# Nanobody substitutions against a rice MATH domain-containing protein

The binder covers a set of strands and a neighboring loop on a MATH domain-containing protein from rice (Oryza). It is a nanobody whose CDR2 pairs with one target strand, backbone to backbone, while CDR3 lies beside the loop. All structures and binding outcomes here are computational predictions, and none has been measured.

Target sequence: MASKDQTASSSETTTAVADDTSSQQDAPPHPLQVTSPDSSLPSPSPRQRRCVAAYMDLTREECGRLFPSGRLRSQPLRLAGRPFYLTARCNMDQRDTFRCFGLFLAMEVDDEEEEEGSPSPAASVTVEYDFAARTRQQSGDEFVSMYKGHYTFAAGKSCGYRNLLGTPWASFMGDGGGDSVFFIDGVLHLRAELCVKEDA

Starting nanobody: EVQLVESGGGLVQPGRSLTLSCAASGFTFSDYAMGWYRQAPGKQRELVAAISRRLTAYADSVKGRFTISRDNAKNSIYLQMNSLRPEDTALYYCAAGPLRNPRVAYWGQGTQVTVSS

Residues are numbered sequentially along each chain, without an antibody numbering scheme. The starting nanobody is the first running best.

## Round 1: S52Q

In CDR2, binder S52 rests against target Q75 and hydrogen-bonds to it. Can the S52Q variant out-bind the running best?

No, it is predicted to fall far short, and S52 stays. No reliable pose emerges, but the longer glutamine may fit poorly so close to the target loop.

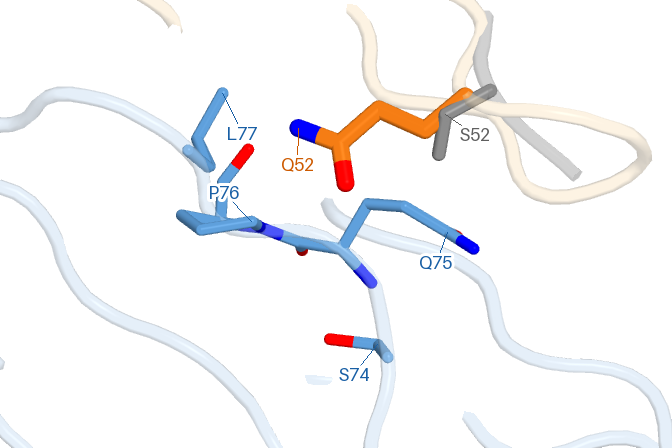
S52Q laid onto the earlier pose, with the old side chain gray, the new one orange and target S74, Q75, P76 and L77 blue. In every panel, a dashed line is a polar contact in that particular model; the discussion ignores those that don't recur across predictions.

## Round 2: R53Y

Binder R53, also in CDR2, only grazes target Q75. Would R53Y tighten or loosen the grip on the target?

Loosen it greatly, by prediction, so R53 remains. The variant cannot be placed with confidence, and arginine's faint contact does not explain so large a loss.

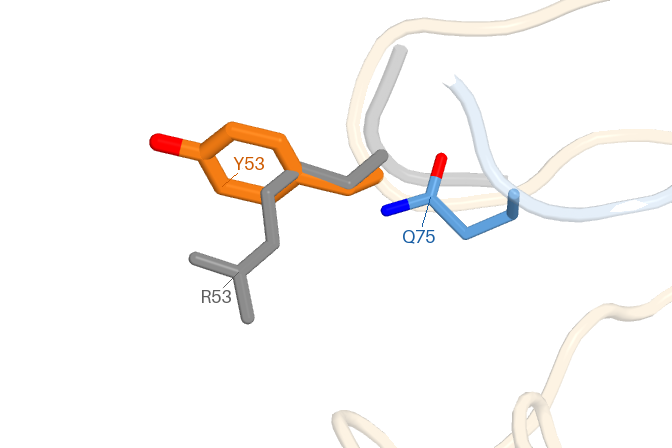
R53Y laid onto the earlier pose beside target Q75.

## Round 3: A59V and N101R

Binder A59 in CDR2 brushes target C51, and N101 in CDR3 hydrogen-bonds to target R78. Would a variant with A59V and N101R bind less well than the running best?

No, it is predicted to bind better, and both substitutions carry forward. V59 lightly touches target C51 and V52, while R101 has no steady partner. The pose shifts, and binder R103 loses both its salt bridge to target E115 and its contact with the like-charged R78. Extra nonpolar surface or reduced repulsion could help, but neither substitution can be credited alone.

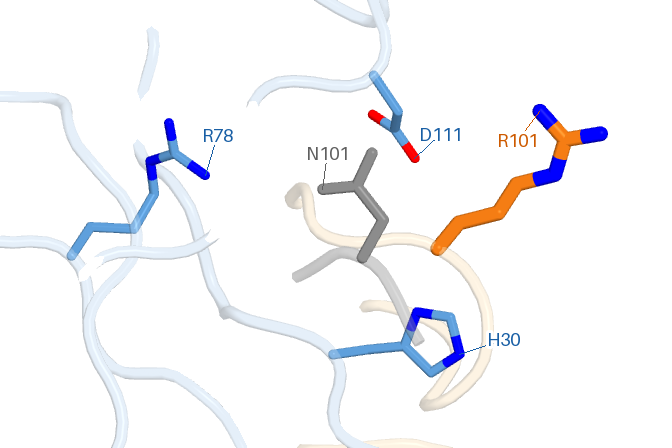
N101R with target H30, R78 and D111.

## Round 4: P102G

The backbone of binder P102, in CDR3, now hydrogen-bonds to target R78. Can the P102G variant out-bind the running best?

Yes, the prediction says it can, and it becomes the running best. G102 only skims target P76 and R78, but in the shifted pose binder R53 gains a backbone hydrogen bond to target Q75, and binder R103 returns to target R78. Replacing rigid proline with flexible glycine may let both binder loops settle more comfortably.

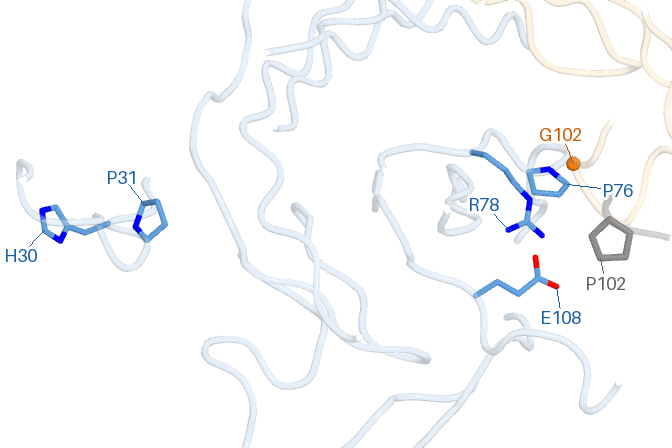
P102G with target H30, P31, P76, R78 and E108.

## Round 5: G102M

Binder G102 makes only glancing contact with target P76 and R78. Would G102M tighten or loosen the grip?

Loosen it, in the model, so glycine stays. M102 lies against target P76, P83, E108 and E112 and forms a backbone hydrogen bond to R78. However, the pose moves, parting binder A57 from target L77 and breaking binder R53's bond to target Q75. The added CDR3 contacts seem to come at CDR2's expense.

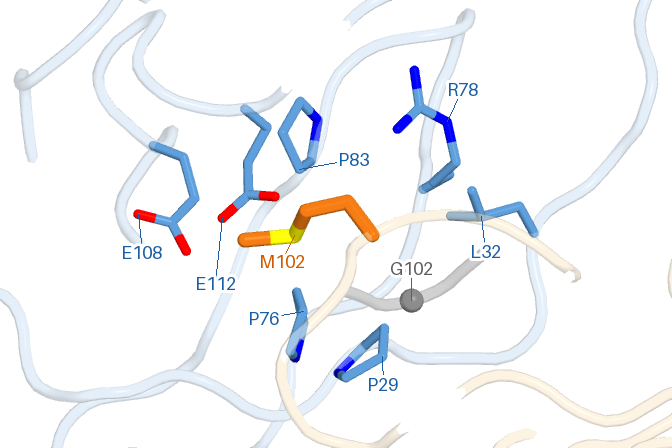
G102M with nearby target residues, including P76, R78, P83, E108 and E112.

## Round 6: S52Q and G102W

Binder S52 hydrogen-bonds to target Q75, and G102 skims target P76 and R78. Would a variant with S52Q and G102W bind less well than the running best?

Yes, far less well by computation, and neither is kept. In a shifted pose, Q52 still touches target Q75 but hydrogen-bonds to the P76 backbone instead. W102 leans on target R78, which binder R103 no longer does. S52Q is already costly alone in round 1, so tryptophan's share is unclear.

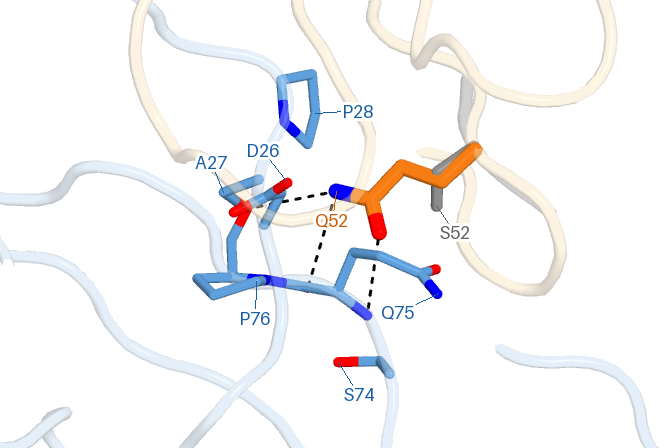
S52Q with target D26, A27, P28, S74, Q75 and P76.

## Round 7: A57I and V59F

In CDR2, binder A57 sits against target A54 and L77, while V59 brushes target C51 and V52. Can a variant with A57I and V59F out-bind the running best?

No, the predicted result is roughly a tie, and the running best stands. I57 keeps alanine's partners and adds target V52, while F59 still makes little contact. Binder R53 loses its bond to target Q75, and binder L55 trades target A54 for M56, so gains and losses may cancel.

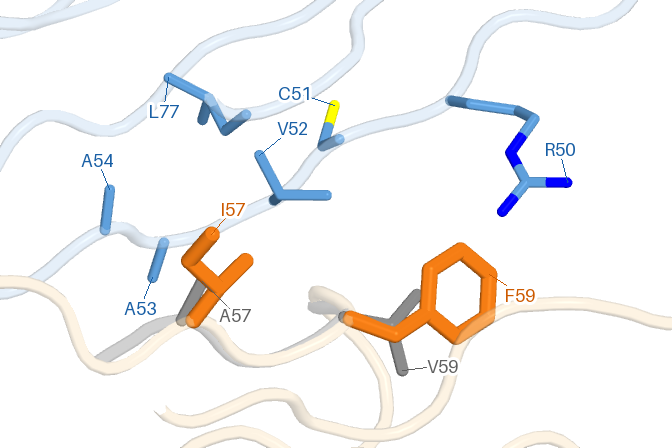
A57I and V59F with target R50 through A54 and L77.

## Round 8: Y58H

Binder Y58, in CDR2, pairs its backbone with that of target A53 and lies against target Y55. Would Y58H tighten or loosen the grip?

Loosen it sharply, according to the prediction, and Y58 is retained. There is no dependable pose to inspect. Histidine could make the same backbone bond, so its smaller, more polar ring is the likelier problem.

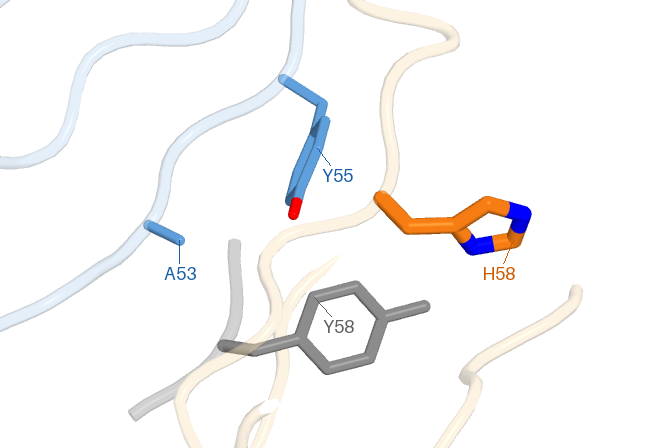
Y58H laid onto the earlier pose beside target A53 and Y55.

## Round 9: R53S and G102L

Binder R53 has a backbone hydrogen bond to target Q75, and G102 grazes target P76 and R78. Would a variant with R53S and G102L bind less well than the running best?

Yes, weaker binding is expected, and both are set aside. S53 hydrogen-bonds to target Q75, while L102 contacts target P76, R78 and P83 and makes a backbone bond to R78. The pose shifts, and binder A57 loses target L77. The resemblance to G102M suggests that bulk at 102 is unhelpful, though R53S may contribute.

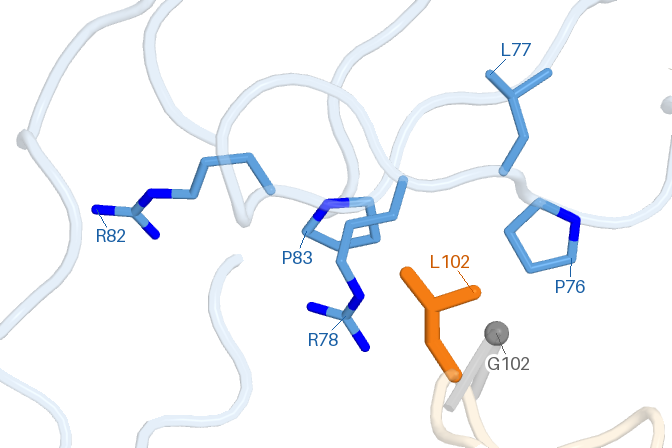
G102L with target P76, L77, R78, R82 and P83.

## Round 10: S52N and R54L

Binder S52 hydrogen-bonds to target Q75. Its CDR2 neighbor R54 touches target M56, L58, L72 and S74, with a salt bridge to E62 and a backbone bond to Q75. Can a variant with S52N and R54L out-bind the running best?

No, it falls short in the prediction and is dropped. N52 keeps serine's contacts, but L54 retains only target S74, and the shifted pose costs binder R53 its bond to Q75. These losses may explain the result, although this round alone cannot separate the substitutions.

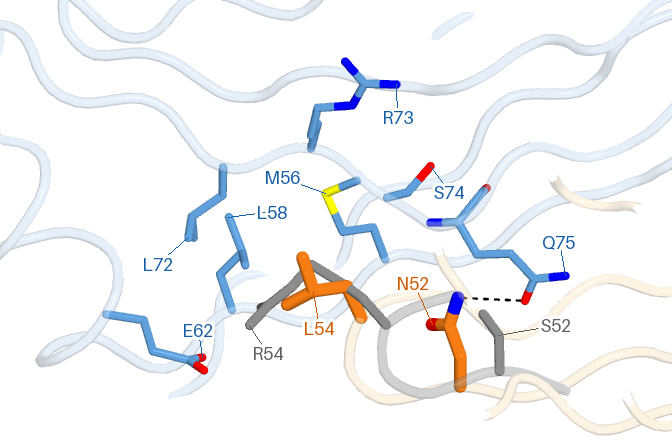
S52N and R54L with target M56, L58, E62 and L72 through Q75.

## Round 11: R54G and L55T

Binder R54 reaches from target Q75 to E62, and the adjacent L55 rests on target A54 and S74. Would R54G with L55T tighten or loosen the grip?

Loosen it severely, by computation, so neither carries forward. No trustworthy pose results. Shrinking two neighboring side chains plausibly removes too much of CDR2's contact surface.

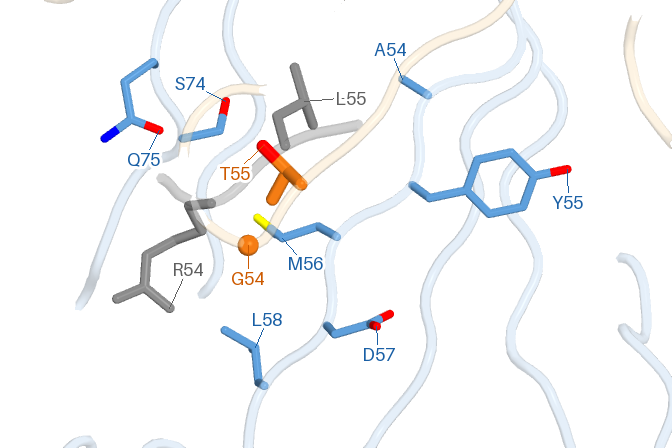
R54G and L55T laid onto the earlier pose near target A54 through L58, S74 and Q75.

## Round 12: R54L

Binder R54 supplies the salt bridge to target E62 and broad contact around L72. Would the R54L variant, with S52 intact, bind less well than the running best?

No, it is modelled to bind about as well, and the running best is unchanged. L54 keeps the target S74 contact and the backbone bond to Q75, while binder R103 gains a hydrogen bond to the target E113 backbone. The salt bridge thus appears dispensable, which points to S52N as the liability in round 10, at least alongside leucine.

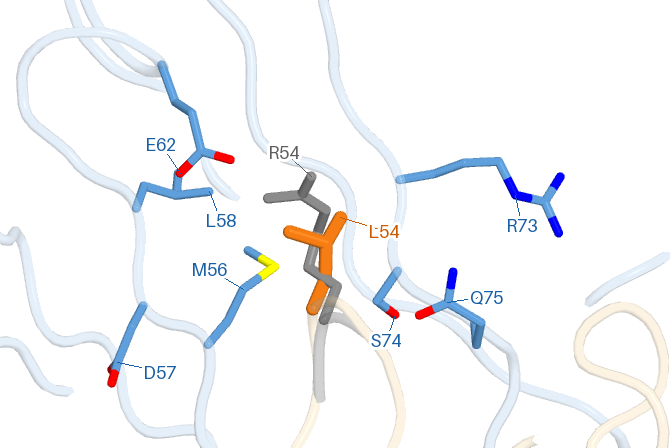
R54L with nearby target residues, including M56, L58, E62, S74 and Q75.

## Round 13: R100K

Binder R100, in CDR3, scarcely reaches target P76. Can the R100K variant out-bind the running best?

No, it is expected to roughly tie, and R100 stays. K100 is just as peripheral, although binder R101 gains a salt bridge to target E112. Exchanging positive side chains probably matters little at this edge of the interface.

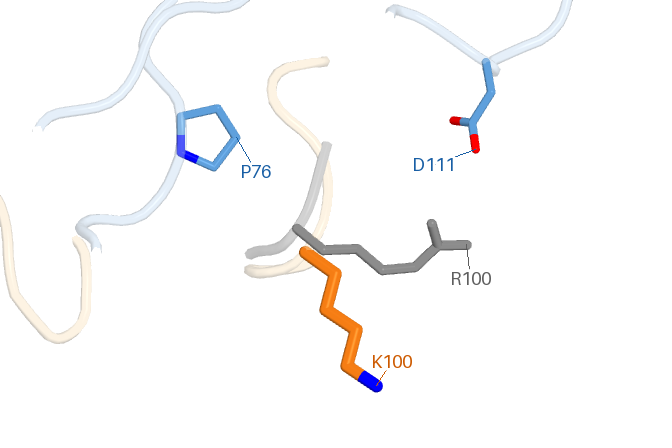
R100K with target P76 and D111.

## Round 14: R54S and R103Y

Binder R54 engages the target around E62 and S74, while R103 in CDR3 lies against target E115 and the like-charged R78. Would R54S with R103Y tighten or loosen the grip?

Loosen it greatly, the prediction indicates, and both are discarded. The variant has no convincing pose. Serine may be too small at 54, tyrosine may fit poorly at 103, or both.

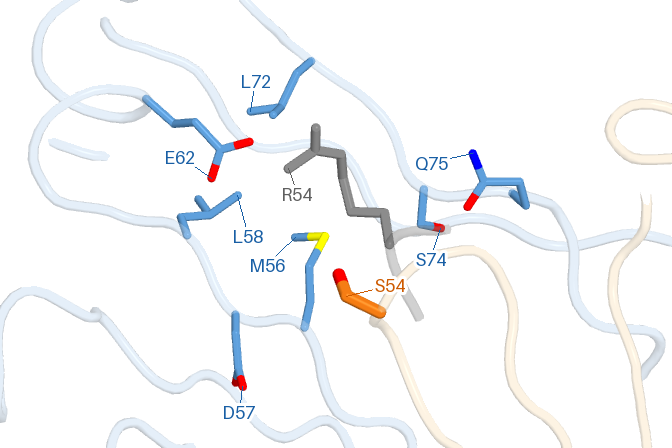
R54S laid onto the earlier pose near target residues including M56, E62, L72 and Q75.

## Round 15: A57F

Binder A57 nestles against target A54 and L77. Would the A57F variant bind less well than the running best?

Yes, much less well by prediction, and A57 remains. No reliable pose is found. Since isoleucine is tolerated in round 7, the space probably admits a branched side chain but not an aromatic ring.

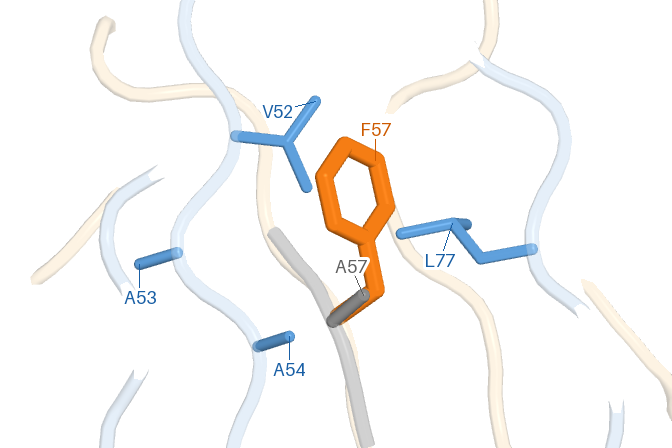
A57F laid onto the earlier pose beside target V52, A53, A54 and L77.

## What does this target want from a binder?

The best design overall is the round 4 variant, carrying A59V, N101R and P102G. It is predicted to bind far better than the start, with a confidently modelled interface.

Final nanobody: EVQLVESGGGLVQPGRSLTLSCAASGFTFSDYAMGWYRQAPGKQRELVAAISRRLTAYVDSVKGRFTISRDNAKNSIYLQMNSLRPEDTALYYCAAGPLRRGRVAYWGQGTQVTVSS

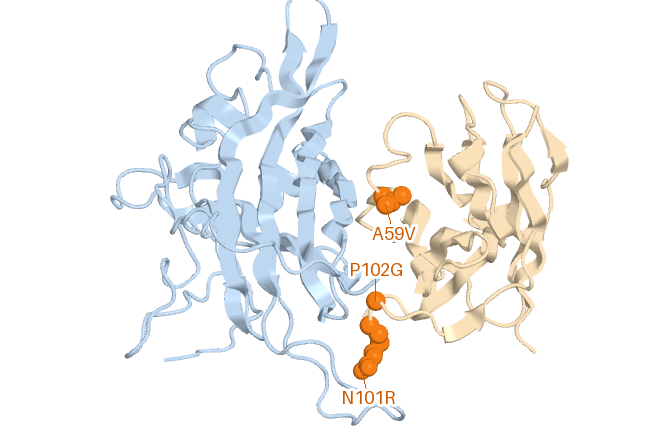
The final complex, with the target pale blue, the binder pale orange and the A59V, N101R and P102G positions as orange spheres.

The predictions favor an interface carried by CDR2 and the adjoining framework. Binder T56, Y58 and D60 pair their backbones with target Y55, A53 and C51, while binder E46 and K63 form salt bridges to target R50 and E193.

On the binder, they favor a small hydrogen-bonding serine at 52, tyrosine at 58 and a modest aliphatic side chain at 57. Position 54 accepts arginine or leucine, and 100 accepts arginine or lysine. V59 and R101 are favored as a pair, and glycine fares best of the residues tried at 102.

They disfavor longer side chains at 52, tyrosine at 53, phenylalanine at 57, histidine at 58, shrinking 54 and 55 together, and combining R54S with R103Y. Bulk at 102 also looks best avoided, since the contacts it adds can come with a poorer seat for CDR2.